The target is enterobactin synthase component D from Xanthomonas.

Target sequence: MQIATGNAREPIWPKTAVGSISHTHRLAMSAVAPADRWRGIGIDLEHLADPDAQAALRARVVNASELALLQTLHDAGDATLDALLTLVFSAKESLFKASFAVVGRYFDFSAEQVTGVNVAAGCLQLRLCESLCPSLPADHLCPVGFGWVDPQTVVTYRVW

Starting nanobody, numbered sequentially along the chain: QVQLVESGGGSVQAGGSLRLSCAASGSVSSLLAMAWFRQAPGKGREGVAVIYRGPIYADAVKGRFTISQDNAKNTLYLQMNSLKPEDTAMYYCAARSTFIDLDYLFDPEEYDYWGQGTQVTVSS

Folding the sequences together gives this model.
Amino acid sequence: MQIATGNAREPIWPKTAVGSISHTHRLAMSAVAPADRWRGIGIDLEHLADPDAQAALRARVVNASELALLQTLHDAGDATLDALLTLVFSAKESLFKASFAVVGRYFDFSAEQVTGVNVAAGCLQLRLCESLCPSLPADHLCPVGFGWVDPQTVVTYRVW
Amino acid sequence: QVQLVESGGGSVQAGGSLRLSCAASGSVSSLLAMAWFRQAPGKGREGVAVIYRGPIYADAVKGRFTISQDNAKNTLYLQMNSLKPEDTAMYYCAARSTFIDLDYLFDPEEYDYWGQGTQVTVSS
């Protein structure tokens, strides 16, 4: 399997596998799973959002209810707000990537609602706000795992 | 195979507006990102705006340009308002059929399909 090294193209996965690849300017990752047991896998690497990127994330990726949840976690001391915004964006990307082969179309960030984040366990919960396909109906709960590769880089992952 | 054909370029005075169109045909259901890039004489191609799960803009055009998409017509649009002489460039439509990471949305090497370009000239 090929890891992208400045290449624009993602590998074409064999029919016996599902896979996902992600990279930043400095790091690259790939994940592969058997297609006979898994419908899809998504991974996403993200560098912590700077203030301009945070403004974009607030405008496009999260709604007021989600932002209120993240603010509560920040006020409780669970994580910094930049980390939480970056994490939610990354988790929504991982769900999108993991589900894309089955759904067959893109869907906006508004189709995904973060409903909980357990920072200590490295897991967050997304809920679907619309039916994407028969196996992913509205209100379906989609857990996404996460961890920090370094203090400024999060990885998220979903397999289903 | 995807074909992209731009239209709507032209000459306009500073402060004016233009609307660019990019008609996509072929295997368009496989496209995950569509974008506008531009290239001024003697410069490299630079990203202007991208639709990837929503619109994303380069800083130089925020608030002045609007990217949008009509999925029924498989057409990408760029509404350009408050044009400046520095917006003068050949504008290209680009598309990608695989996932793209946020850091690379404005990297022309990450795009698989390109149109021929349409010239935009803004006189002072």

All structures and outcomes here are computed rather than measured, with binding predicted from how a model scores the interface.

## Mutant 1: T98S

T98S, in the binder's CDR3, is predicted to be neutral. The edit removes a methyl group and keeps the hydroxyl. Neither version can be placed reliably on the target, so there are no contacts to compare. The starting design remains the parent sequence, the best so far and the basis for the next edit.

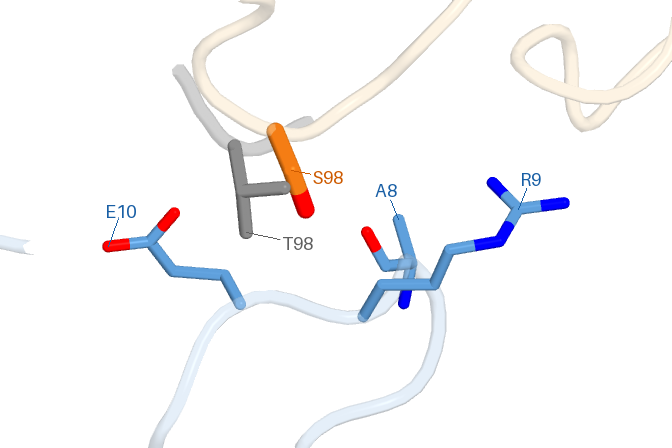
T98S, with the old side chain in gray, the new one in orange and target residues A8, R9 and E10 in blue. The close-ups each come from a single predicted structure, whose polar contacts are dashed; some don't hold up in repeat predictions, and the text doesn't count them.

## Mutant 2: D101G

The CDR3 mutant D101G scores above the parent sequence and takes its place. The binder now has a defined position, with G101 just grazing target E46. Removing the aspartate may relieve repulsion from this glutamate, and glycine may also let the loop bend more freely.

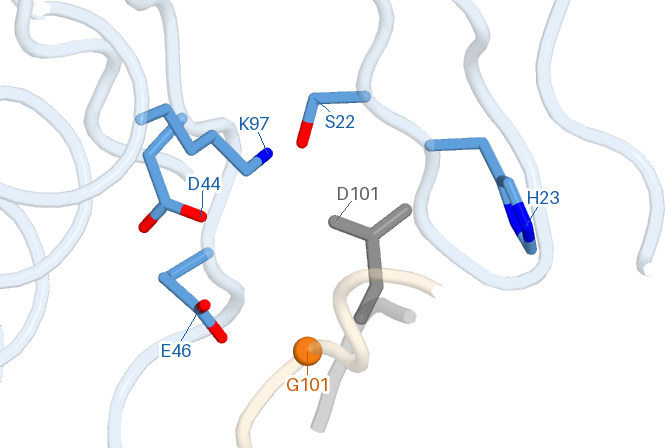
D101G, shown with target H23, D44, E46 and K97.

## Mutant 3: Y104L

Y104L is predicted to be beneficial and is carried forward. The CDR3 tyrosine lies against target H23, T24 and H25, hydrogen bonding to H23 and to the backbone of the other two. Leucine gives up these bonds but still rests on both histidines, while binder E110 gains a hydrogen bond to target H23. The smaller side chain may let neighboring residues fit better.

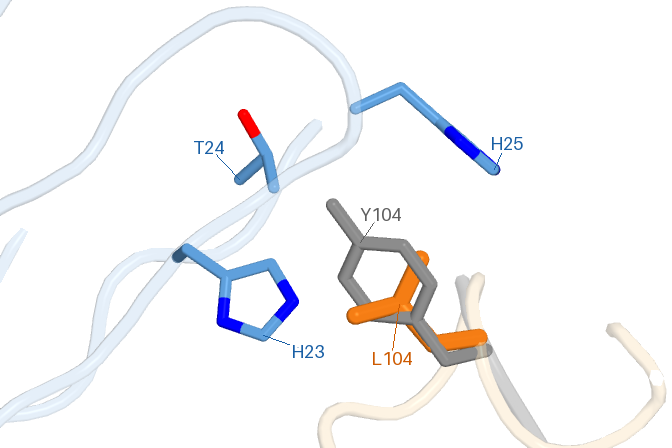
Y104L beside target H23, T24 and H25.

## Mutant 4: Y52F+L104I+D107S

Y52F+L104I+D107S scores far below the parent sequence and is discarded. The mutant has no reliable placement. In the parent sequence, Y52 of CDR2 hydrogen bonds to target E93, while in CDR3, L104 meets target H23 and H25 and D107 only brushes H25. Phenylalanine lacks the hydroxyl for the bond to E93, a plausible cause, although the three edits cannot be separated.

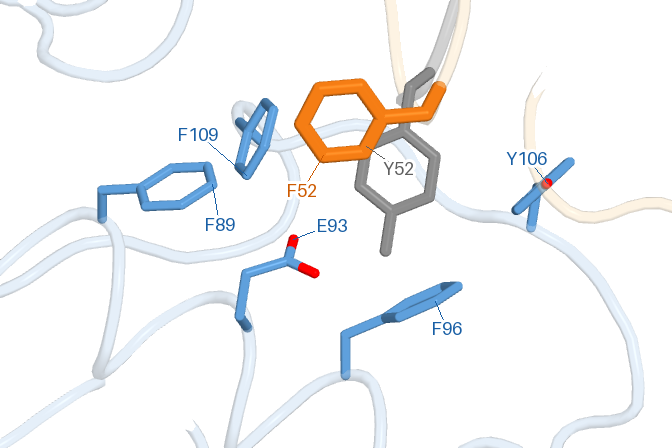
Y52F among target F89, E93, F96, Y106 and F109.

## Mutant 5: Y52E

The single edit Y52E is predicted to be strongly deleterious and is not kept. Tyrosine both packs against and hydrogen bonds to target E93, whereas the glutamate mutant finds no settled position. Putting one carboxylate beside another probably turns an attraction into a repulsion.

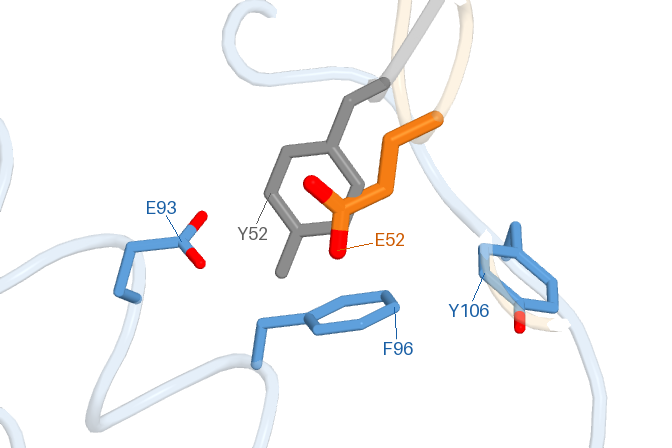
Y52E with target E93, F96 and Y106.

## Mutant 6: R96K+F99M+D107E

With R96K+F99M+D107E, all in CDR3, the binder scores far below the parent sequence, which stands. Before the edits, binder F99 lies on target F96, K97 and F100, binder R96 sits near the like charge of target R9, and binder D107 skims target H25. Afterward, no dependable complex emerges. Both charges are conserved, so altered packing at position 99 is a reasonable suspect, but an unproven one.

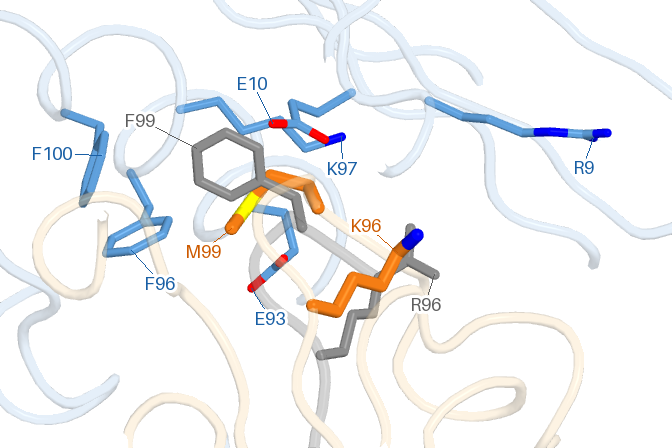
F99M and R96K, drawn with target R9, F96, K97 and F100.

## Mutant 7: Y52M

Y52M scores far below the parent sequence and is set aside. Methionine cannot reproduce the tyrosine's hydrogen bond to target E93, and the binder's placement becomes uncertain. Because methionine is uncharged, repulsion alone cannot explain the results at this position. The tyrosine itself appears to matter.

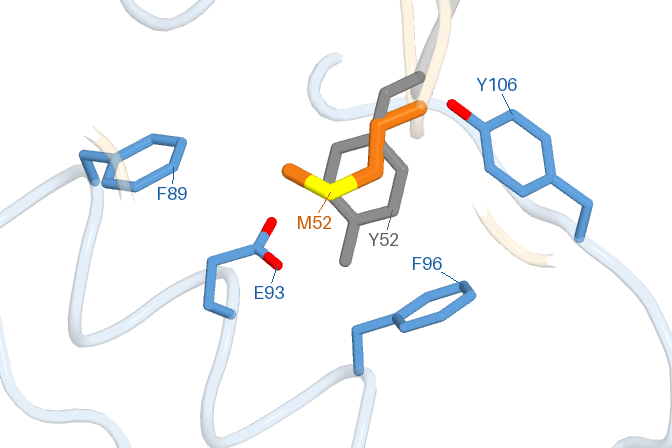
Y52M near target F89, E93, F96 and Y106.

## Mutant 8: R53Y+R96W+I100V

R53Y+R96W+I100V is predicted to be highly deleterious, and the parent sequence is retained. In CDR2, R53 forms salt bridges with target E93 and E112, hydrogen bonds to the target backbone at K92 and F107, and lies among target F96, Y106 and F109. Binder R96 is merely near target R9, and binder I100 scarcely reaches target E93. The mutant cannot be positioned with confidence. Loss of the R53 network is the likeliest reason, though the other edits may contribute.

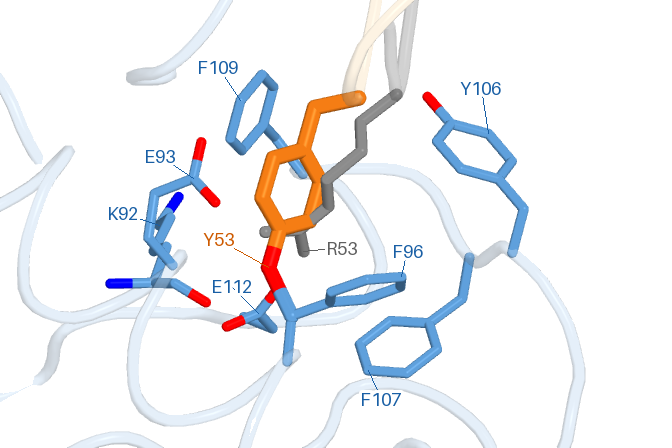
R53Y with target K92, E93, F96, Y106, F107, F109 and E112.

## Mutant 9: E109D+Y111A+D112Y

E109D+Y111A+D112Y scores below the parent sequence and is dropped. These CDR3 positions all face target R9: E109 hydrogen bonds to it through the backbone, Y111 touches it lightly and D112 forms a salt bridge. In the mutant, A111 packs against R9, but D109 and Y112 make no lasting contact. Elsewhere, binder L102 gains contact with target A53, and binder R53 leaves target Y106. The new packing apparently fails to repay the lost polar bonds, even though binder R96 no longer crowds R9.

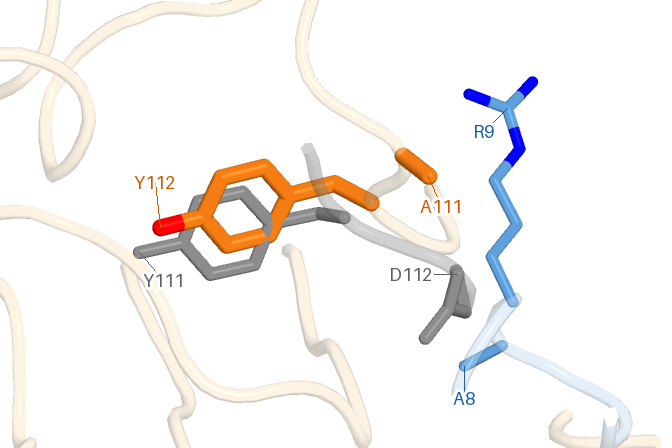
D112Y and Y111A alongside target A8 and R9.

## Mutant 10: F99Q

F99Q is predicted to be strongly deleterious, so the parent sequence is unchanged. Phenylalanine packs against target F96, K97 and F100, while glutamine leaves the binder without a clear placement. A long side chain ending in a polar amide probably suits this largely aromatic patch poorly.

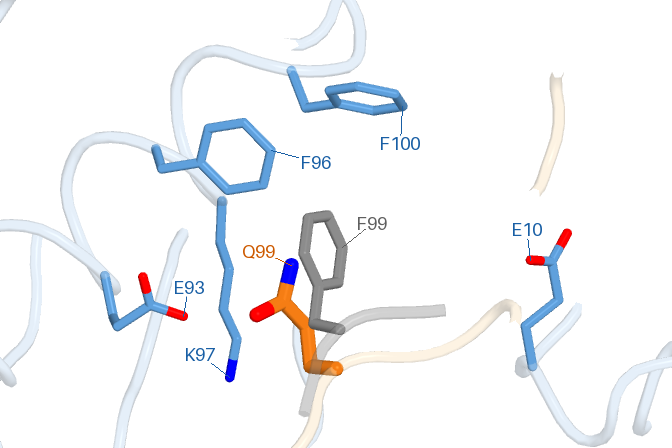
F99Q, shown with target E93, F96, K97 and F100.

## Mutant 11: A58F

A58F scores above the parent sequence and is adopted. The CDR2 alanine makes no consistent contact, but phenylalanine reaches A53 and A56 on a target helix, where small side chains plausibly leave room for a ring. Binder Y52, P55 and I56 also gain packing against target F89, F109 and V61, respectively. The broader nonpolar surface seems to outweigh what is lost: the contacts of binder L32 with target F100, and of binder R53 with target Y106 and the K92 backbone.

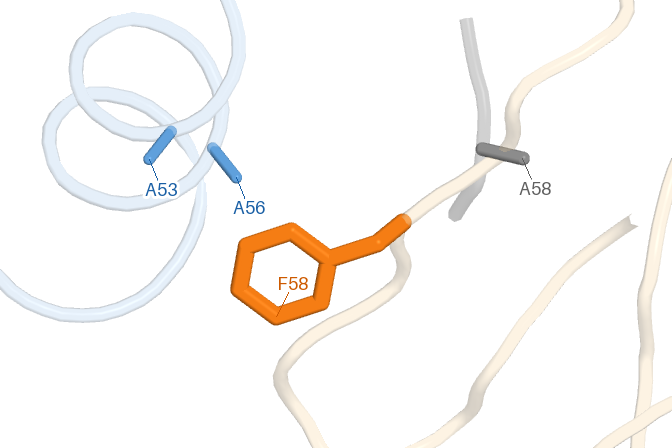
A58F beside target A53 and A56.

## Mutant 12: Y52M

Repeated in the parent sequence carrying F58, Y52M is again predicted to be strongly deleterious and is rejected. This time the complex can be inspected. Methionine still touches target F89 but loses both the packing and the hydrogen bond with target E93. Binder P55 and I56 lose contacts too, and binder D103 approaches the like charge of target E46, although binder R53 regains its bond to the target K92 backbone. Nonpolar contact alone appears insufficient at position 52.

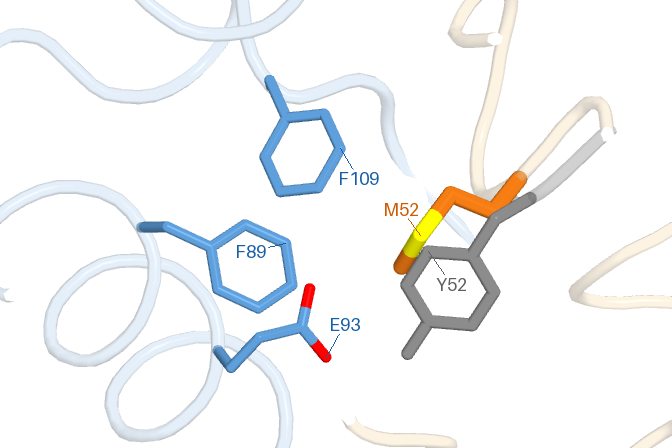
Y52M with target F89, E93 and F109.

## Mutant 13: P55Q+F99T+D103L

P55Q+F99T+D103L is predicted to be beneficial, and all three edits enter the parent sequence. In CDR2, Q55 keeps proline's backbone hydrogen bond to target R60 and its packing with target F109, then adds contact with target D108 and a hydrogen bond to the F109 backbone. In CDR3, T99 still meets target F96 and K97, perhaps through its methyl group, so a ring is not essential here. L103 stays against target H47 but gives up the contacts with target H25, and binder R53 loses its salt bridge to target E112. The Q55 contacts may explain the gain, but no mutant isolates them.

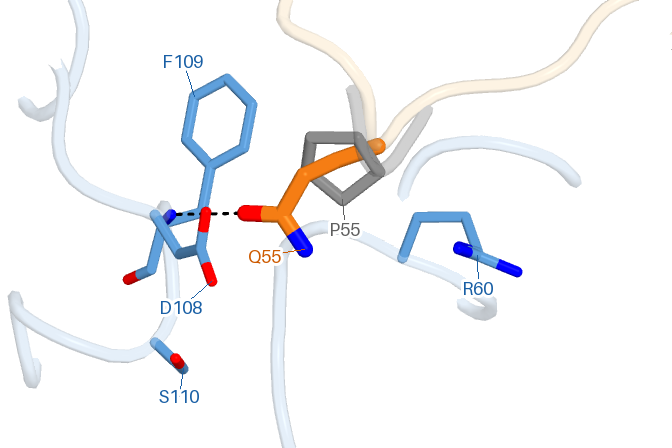
P55Q near target R60, D108, F109 and S110.

## Mutant 14: Y57E+T99D+Y111L

Y57E+T99D+Y111L scores far below the parent sequence and goes no further. Beforehand, binder Y57 leans on target R60, binder T99 on target F96 and K97, and binder Y111 grazes target R9. The mutant yields no trustworthy complex. Burying a carboxylate against F96 could be costly, in keeping with F99Q, but losing either tyrosine may also matter.

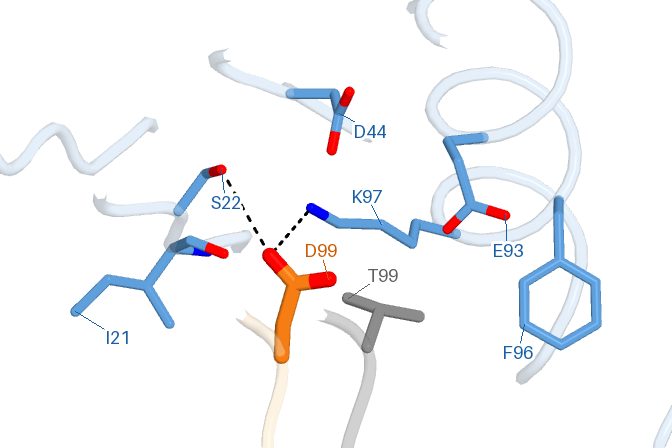
T99D among target D44, E93, F96 and K97.

## Mutant 15: S29G+G54K+I56L

S29G+G54K+I56L scores above the parent sequence and is kept. In CDR1, G29 loses the backbone hydrogen bond that serine makes to target Y106. CDR2 now engages that tyrosine: K54 packs against it where glycine has no stable contact, R53 adds packing and a backbone hydrogen bond, and Q55 adds another hydrogen bond. Binder L56 retains isoleucine's contacts with target V61, F89 and F109 and extends to target A56 and R60. A closer CDR2 fit is a likely explanation, with the credit belonging to the edits as a group.

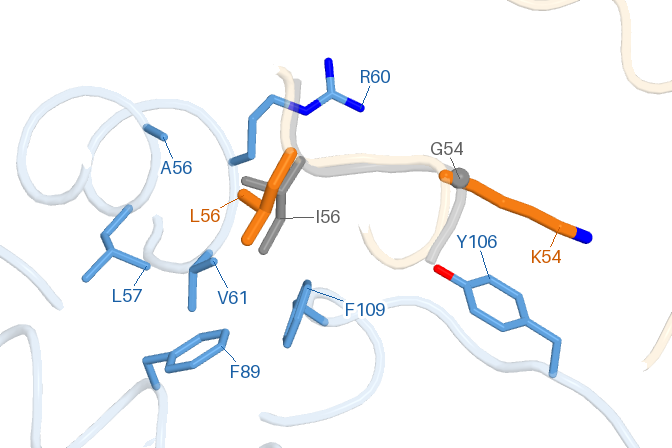
I56L and G54K with target A56, R60, V61, F89, Y106 and F109.

## What the predictions favor

Mutant 15 is the best design overall, scoring far above the start with a confidently modelled interface. It carries S29G+G54K+P55Q+I56L+A58F+F99T+D101G+D103L+Y104L.

Final sequence: QVQLVESGGGSVQAGGSLRLSCAASGSVGSLLAMAWFRQAPGKGREGVAVIYRKQLYFDAVKGRFTISQDNAKNTLYLQMNSLKPEDTAMYYCAARSTTIGLLLLFDPEEYDYWGQGTQVTVSS

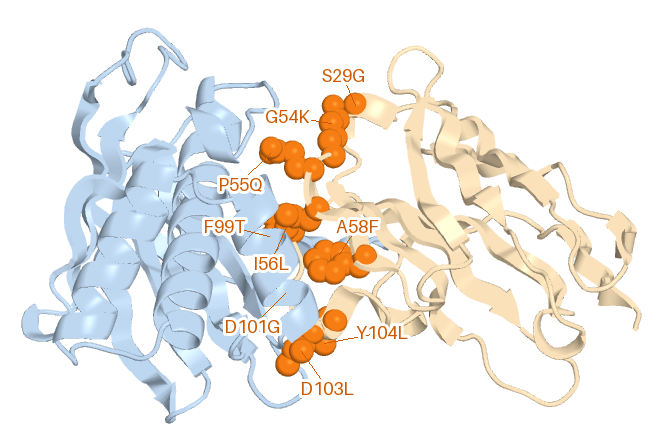
The final complex, with the target in pale blue, the binder in pale orange and side chains that differ from the start as orange spheres.

The predictions favor a CDR2 that meets target E93 with a hydrogen-bonding tyrosine at 52 and an arginine at 53, the evidence being most direct for the tyrosine. Around this polar center they favor nonpolar packing, with phenylalanine at 58 against the target helix and leucine at 56 among target V61, F89 and F109. Binder K54 and Q55 supply longer side chains that reach target Y106, although they, like L56, are tested only in combination.

In CDR3, the preferred pattern is glycine at 101, leucines at 102 to 104, and a side chain at 99 that can pack against target F96 and K97, such as threonine or phenylalanine. Acidic residues at 110 and 112 provide partners for target H23 and R9.

The changes to avoid, on these predictions, are replacing binder Y52, placing negative charge near target E93 or E46, and putting glutamine at 99. Combined edits also argue, less directly, against aspartate at 99, removing binder R53 and giving up the polar bonds to target R9.